# A minibinder against a SnoaL-like domain-containing protein

The surface that our binder covered, on a bacterial SnoaL-like domain-containing protein, ran from an exposed strand edge, across a hydrophobic patch rich in methionine and valine, to a helical rim carrying polar side chains.

The target sequence: MSPHDPIPPQEAADRLAIRELVDAYAHCADRRDAEGQMALFTEDTRFLVFMDATAAEPTQELRGRDALAPVFDNLNTYRATTHFNGQSTVVLDGDRASGESYCLAHHVSYGTDAERSIMIASIRYLDRFVKRDGEWFFAERRLMVDWTETRPSTP

The starting binder, 90 residues long: GKELEFRIGKYKLKIILEKKGDKYFIYVYSTFKGLEYEEYEASSEEEYEKIVQEFKEKLEEVAREYGLYNEWLVNLIVSNVAYGKNEKPN

Modelled complex:
């Protein structure tokens, strides 16, 4: 669809819902709502982590919604996080969709001011979505780390 | 128990998390020299946190030796291992 063509109302609703889903993932993460974050995925979902975005094979593959719990719960080890979502694109195909989304994920460690650090991961998510009973879910999420940076964190 | 697998470049790391009675075990198998096999044992959740830290330090040492150290990677692996205190007895 050309960016200059009017978007059909049904397609607009789906695109908005998918954007809200992508943002909900980040919001749940930063609120430490691991149950809410897991609920955004299908029961038989796949979650793949690529620490090297150019690699053919993932660093880790998680299968099924319940396998995601340890990873999402781990965010509690950080004093603060901000998953700042950027540009995204989506290709719709009926009740299925695929997308690419950018995120700068910030992780602030615990510690005194002198020991406190921030680790920033520049992430691209490659996603597949499915619509079930009028609601969109992640069927597959590929988390691709393009680069990371760690530096001292100050107020 | 739970089995975790990671691929780091051309190397592989497999971690088995088990609880036997009141004791927790972390078994580590990898293709890294110096980390081919490690075994950690704890008798409480508090002691489990200590052996997770011991594993983290060993992982960091080996990753640095191979020029593969990355904070995100270490945190990914360690977070999965830390969840092992919630494993049910076999």
């Amino acid at each position: 669809m050309s960016p200059h063509d009017p978007i059909p109302p049904q397609e607009a609703a789906d695109r908005l819902a998918i954007r809200e889903l992508v943002d909900a993932y980040a919001h749940c993460a930063d609120r430490r709502d691991a149950e809410g974050q897991m609920a955004l995925f299908t029961e038989d979902t796949r979650f793949l982590v690529f620490m090297d975005a150019t690699a053919a094979e993932p660093t880790q593959e998680l299968r099924g919604r319940d396998a995601l719990a340890p990873v999402f719960d781990n965010l509690n080890t950080y004093r603060a996080t901000t998953h700042f979502n950027g540009q995204s694109t989506v290709v719709l195909d009926g009740d299925r969709a695929s997308g690419e989304s950018y995120c700068l994920a910030h992780h602030v460690s615990y510690g005194t001011d002198a020991e406190r650090s921030i680790m920033i991961a520049s992430i691209r998510y490659l996603d597949r979505f499915v619509k079930r009973d009028g609601e969109w879910f992640f069927a597959e999420r590929r988390l691709m780390v393009d680069w990371t940076e760690t530096r001292p964190s100050t107020p | 128990g739970k089995e975790l697998e990671f691929r780091i470049g051309k190397y592989k790391l497999k971690i088995i998390l088990e609880k036997k009675g009141d004791k927790y075990f972390i078994y580590v198998y990898s293709t890294f020299k110096g980390l081919e096999y490690e075994e950690y044992e704890a008798s409480s959740e508090e002691e489990y946190e200590k052996i997770v830290q011991e594993f983290k330090e060993k992982l960091e040492e080996v990753a640095r030796e191979y020029g593969l150290y990355n904070e995100w990677l270490v945190n990914l692996i360690v977070s999965n291992v830390a969840y092992g205190k919630n494993e049910k007895p076999n």

All structures and effects here came from computation, and none was measured in the laboratory.

At the start, the binder's first strand lay against target Glu57, Thr59 and Gln60. Its second helix set Trp72, Leu73 and Leu76 on the hydrophobic patch and reached the rim with Ser79 and Tyr83. Each variant was compared with the reference, the best design up to that point, and all mutations were in the binder.

## The strand edge and the neighbouring helix

We began with Phe6Ser + Arg7Met + Asn75Glu + Asn80Thr, which scored far below the reference. Binder Phe6 and Arg7 had rested against target Gln60 and Glu57, while Asn75 and Asn80 had hydrogen-bonded to target Tyr78 and Gln60. The variant could not be placed reliably, perhaps because strand and helix were disturbed together.

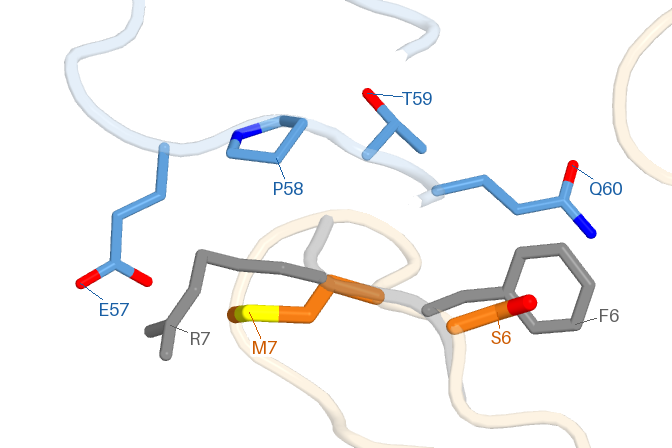
Arg7Met and Phe6Ser beside target Glu57, Thr59 and Gln60, with old side chains gray, new ones orange and target residues blue. Each close-up shows one of several predicted models, with close polar atoms joined by dashes; a bond that most other predictions lack is treated as absent in the text.

For Phe6Leu + Leu73Pro + Asn75Ser + Asn80Asp, the predicted effect was strongly negative. Binder Leu73 had touched target Met51, and a proline there might have distorted the helix. With no trustworthy complex to inspect, however, the blame could not be divided among the mutations.

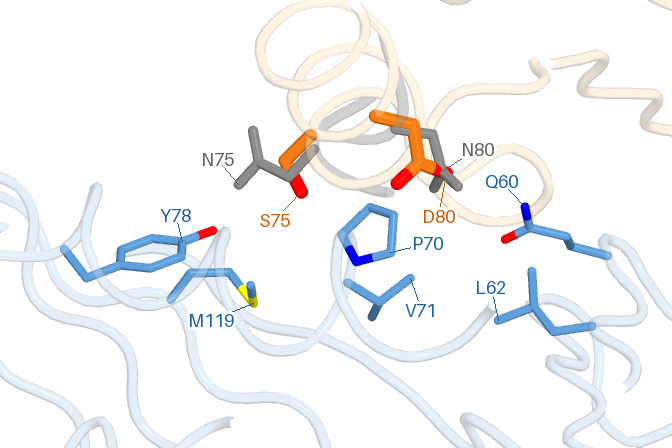
Asn75Ser and Asn80Asp, laid onto the earlier design's pose, near target Gln60, Pro70 and Tyr78.

Glu5Asn alone scored level with the reference. Both side chains merely grazed target Thr59 and Gln60, which probably explains the tolerance. A hydrogen bond from binder Asn70 to target Thr148 disappeared at no evident cost.

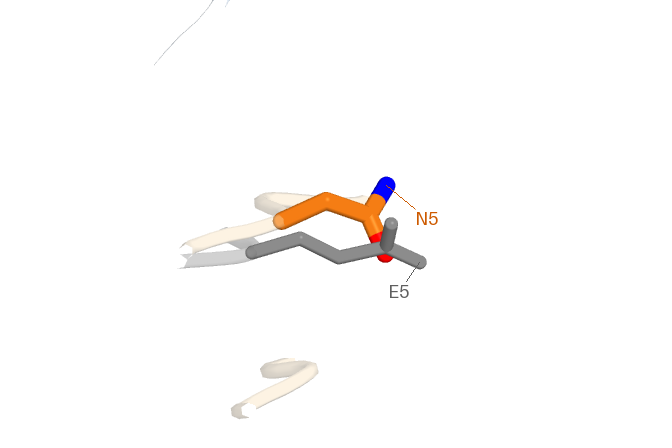
Glu5Asn, with no target residue close enough to be drawn.

Glu5Tyr + Phe6Gln + Glu71Lys + Asn80Asp fell far below the reference and gave no dependable binding geometry. It reversed the charge of binder Glu71, which had leaned on target Met119. It also replaced the amide bonded to target Gln60 with a carboxylate, which cannot donate a hydrogen bond. Either change might have contributed, as might those in the strand.

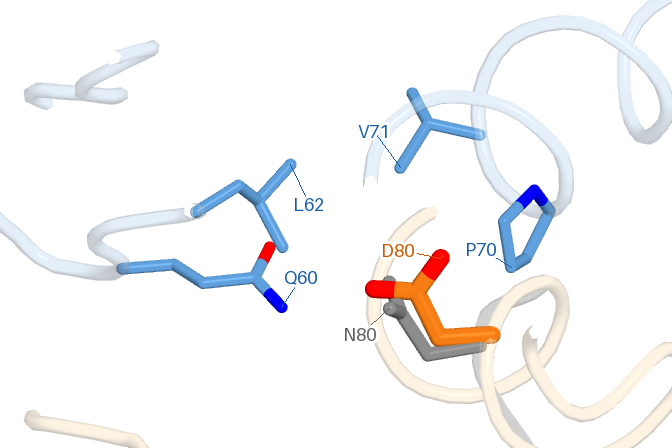
Asn80Asp, laid onto the earlier design's pose, among target Gln60, Leu62, Pro70 and Val71.

## The helical rim

Tyr83His had a positive predicted effect and became the reference. Like tyrosine, histidine lay against target Ala69, Pro70 and Asp73, but it added a hydrogen bond to Asp73. Its ring nitrogens were presumably better placed for that carboxylate than the more distant tyrosine hydroxyl. Elsewhere, binder Asn80 gained contact with target Pro70, while Asn70 lost its bond to target Thr148 and Trp72 left target Val145.

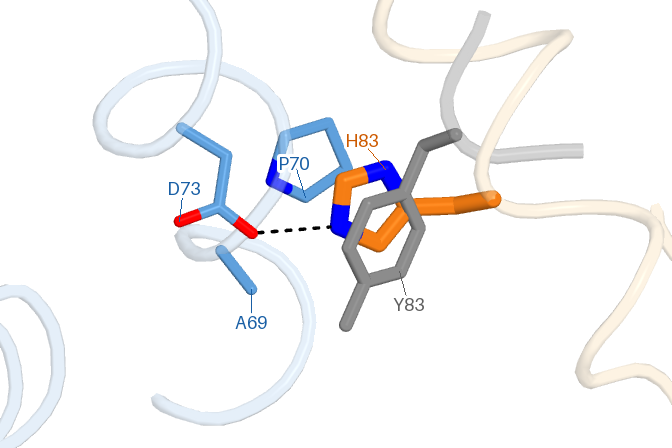
Tyr83His beside target Ala69, Pro70 and Asp73.

Leu76Lys + Ser79Gln + Asn80Trp + His83Phe scored far below this new reference, and no credible complex emerged. Binder Leu76 had sat on target Val49 and Val71, an unlikely home for a charge. The other replaced residues had hydrogen-bonded to the target's Pro70 backbone, Gln60 and Asp73, so both greasy and polar contacts were at risk.

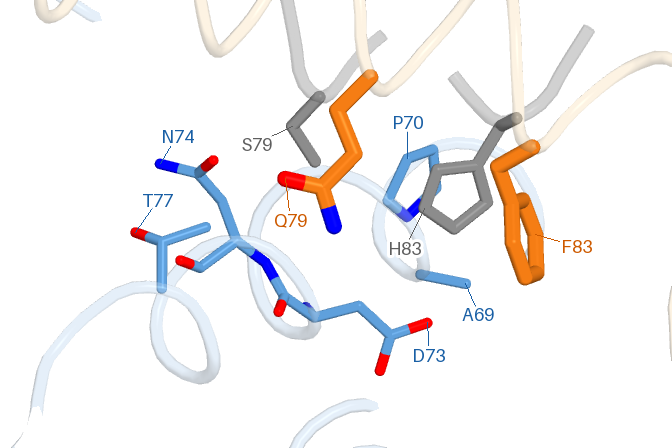
Ser79Gln and His83Phe near target Pro70, Asp73 and Asn74.

What about His83Phe by itself? Its predicted effect was negative. Phenylalanine covered the same rim residues but could not hydrogen-bond to target Asp73, and binder Asn75 also lost its bond to target Tyr78. The rim seemed to prefer a ring with a well-placed donor.

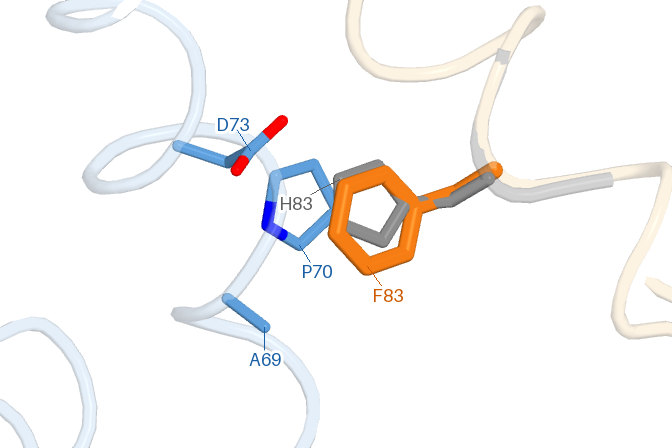
His83Phe against target Ala69, Pro70 and Asp73.

Arg64Lys + Asn70Asp + Leu76Met + His83Phe scored below the reference. The bond to target Asp73 was again missing, and binder Met76 kept target Val49 but lost Val71. Binder positions 64 and 70 had little or no contact before or after. Since His83Phe was unfavorable alone, it might have accounted for the decline.

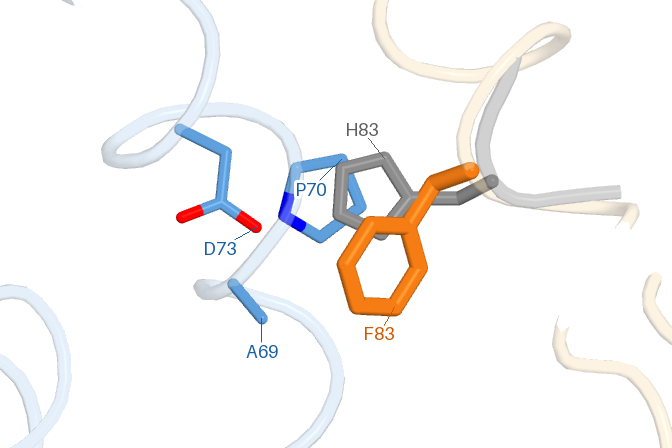
His83Phe in the combined variant, with target Ala69, Pro70 and Asp73.

## The loop beside the strand edge

With Arg7Tyr, the predicted effect was negative. Tyrosine preserved both the contact with target Glu57 and the backbone-to-backbone hydrogen bond with Thr59. What it gave up was a positive charge beside a glutamate, a plausible cause of the drop.

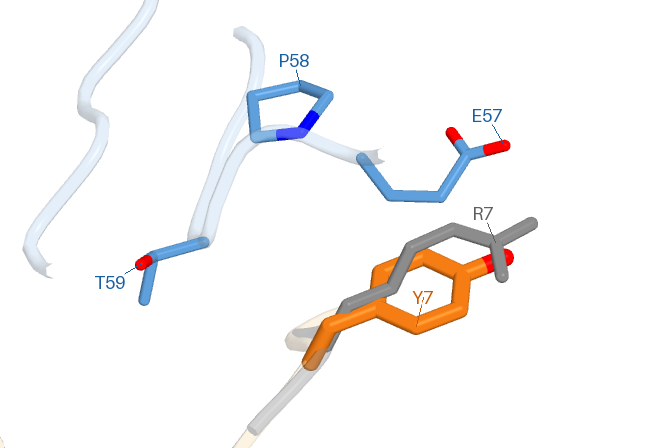
Arg7Tyr beside target Glu57, Pro58 and Thr59.

Arg7Phe also scored below the reference. Again the contacts were unchanged and offered no explanation, but a second neutral ring faring this way fitted the argument from charge.

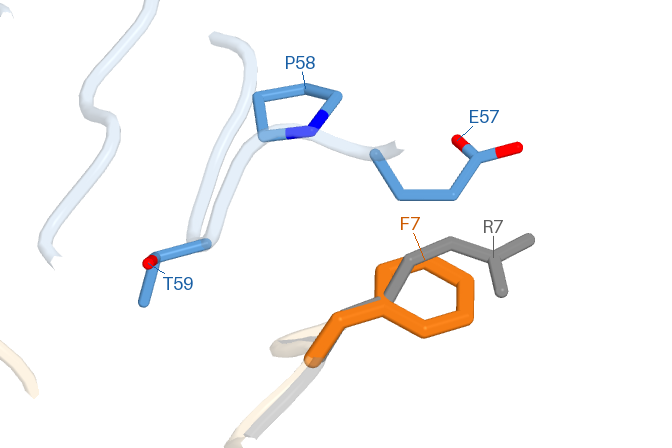
Arg7Phe beside target Glu57, Pro58 and Thr59.

## The centre of the interface

Trp72Phe + Asn75Tyr + Leu76Gln + His83Glu had a strongly negative predicted effect, leaving the binder's placement uncertain. Binder Trp72 had spanned target Val49, Met51, Tyr78, His107 and Met119. Shrinking it, making position 76 polar and setting an acid beside target Asp73 were all possible liabilities, though none was isolated.

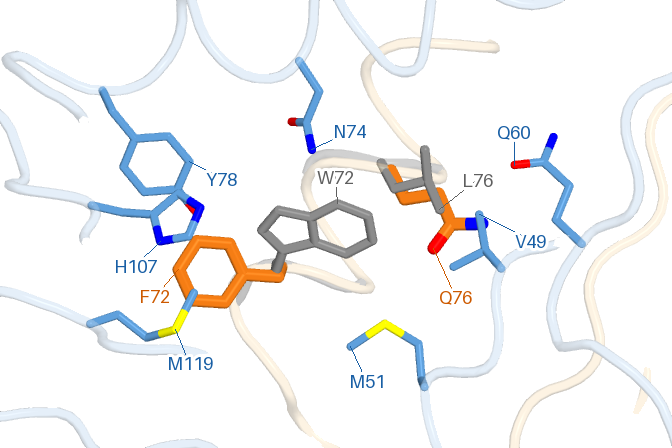
Trp72Phe and Leu76Gln, laid onto the earlier design's pose, near target Val49, Met51, Tyr78 and Met119.

Asn80Gln scored far above the reference and was carried forward alongside His83. Glutamine kept the hydrogen bond to target Gln60 and the contact with Pro70, and now reached Val71 too. Its extra methylene apparently added packing without sacrificing the amide. Further along the binder, Asn70 touched target Met51 and regained its bond to Thr148, and Glu71 bonded to target Tyr78, although Trp72 left target His107.

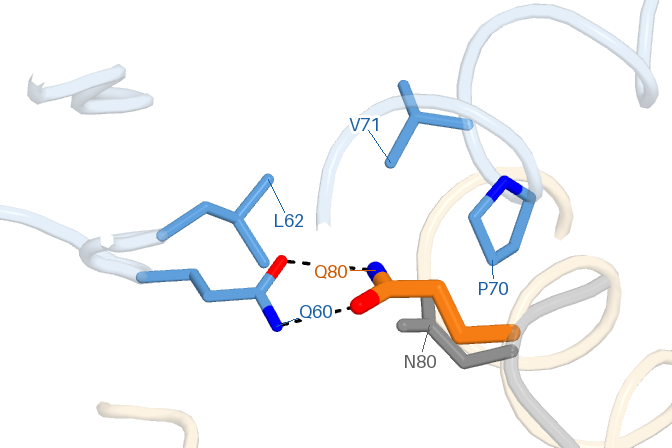
Asn80Gln among target Gln60, Leu62, Pro70 and Val71.

## The hydrophobic patch and the periphery

The predicted effect of Glu5Asn + Lys33Glu + Trp72Met + Pro89Glu was neutral, so the reference stood. Binder Met72 retained target Met51, Met119 and Val145, exchanging Val49 and Leu143 for Ala121, which suggested that a flexible hydrophobic chain could stand in for the indole. Binder Leu76 picked up target Met51, while Asn70 lost its contacts. Binder positions 33 and 89 made no lasting contact, and position 5 remained marginal.

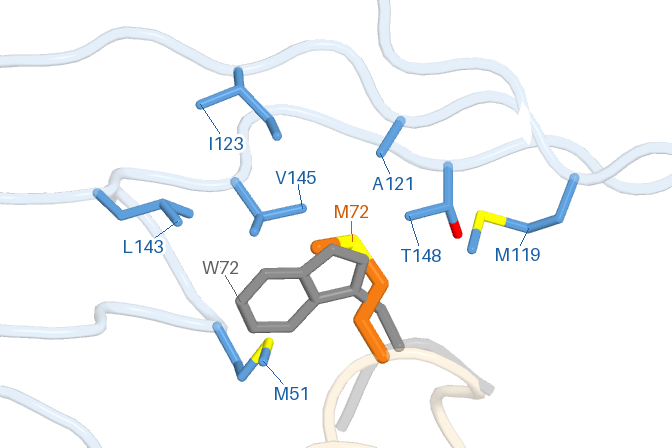
Trp72Met among target Met51, Met119, Ala121 and Val145.

Glu5Asn + Trp72Met + Asn86Tyr + Glu87Leu scored above the reference, and all four mutations were kept. The interface shifted much as in the previous variant, except that binder Glu71 now also nestled against target Tyr78. Binder positions 86 and 87 had no stable contact before or after, so the contacts did not clearly explain the gain, and no single mutation earned the credit.

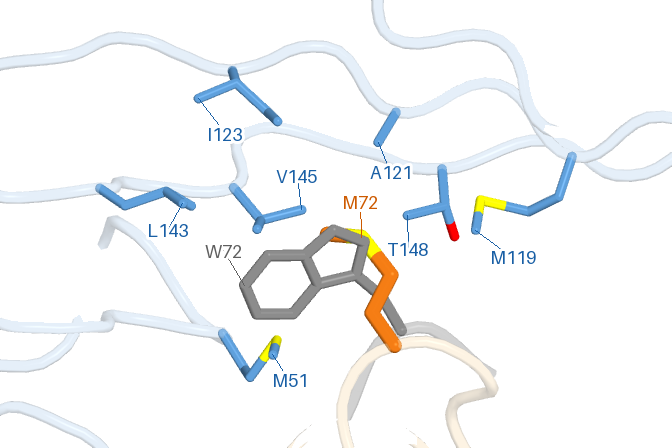
Trp72Met with target Met51, Met119, Ala121, Leu143 and Val145.

Lys33Glu alone made no appreciable predicted difference and was not retained. Neither side chain in this binder loop engaged the target steadily, probably why reversing the charge mattered so little.

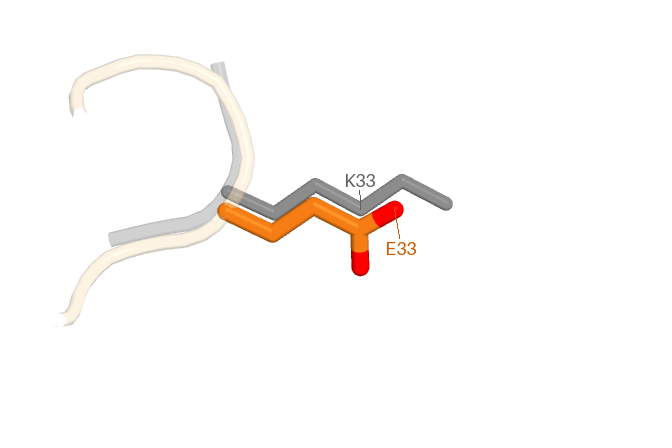
Lys33Glu, with no target residue near enough to be drawn.

Arg7Lys scored on a par with the reference, and arginine stayed. Lysine maintained the contact with target Glu57 and the backbone bond to Thr59. The aromatic residues had done the same yet scored lower, which strengthened the inference that positive charge counted here.

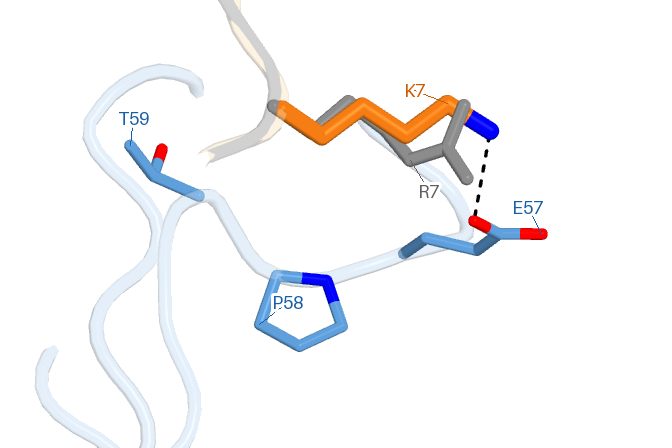
Arg7Lys beside target Glu57, Pro58 and Thr59.

## The interface as a whole

The best design carried Glu5Asn + Trp72Met + Asn80Gln + Tyr83His + Asn86Tyr + Glu87Leu. It scored far above the start, with a confidently predicted interface.

Its sequence: GKELNFRIGKYKLKIILEKKGDKYFIYVYSTFKGLEYEEYEASSEEEYEKIVQEFKEKLEEVAREYGLYNEMLVNLIVSQVAHGKYLKPN

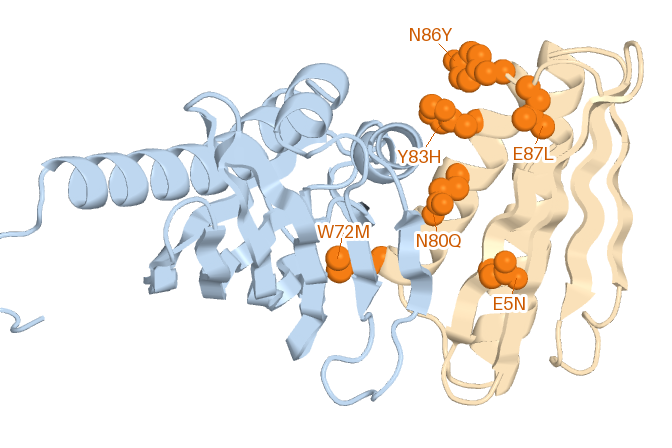
The whole final complex, with the target pale blue, the binder pale orange and side chains that differ from the start as orange spheres.

So what did this target want from a binder? The predictions most clearly favored glutamine at binder position 80, bonding to target Gln60 while covering Pro70 and Val71, and histidine at 83, bonding to target Asp73. At position 7 they favored arginine or lysine beside target Glu57, with the backbone paired to Thr59.

The hydrophobic patch accepted methionine or tryptophan at binder position 72, supported by leucines at 73 and 76. Around these, binder Phe6 lay on target Gln60, Glu71 and Asn75 bonded to target Tyr78, and Ser79 bonded to the target's Pro70 backbone, although none of these positions was varied alone.

The predictions argued against neutral aromatics at binder position 7 and phenylalanine at 83. More tentatively, because the evidence came from combined mutations, they also argued against proline in the contact helix, charged or polar residues at 76, and giving up the amide at 80.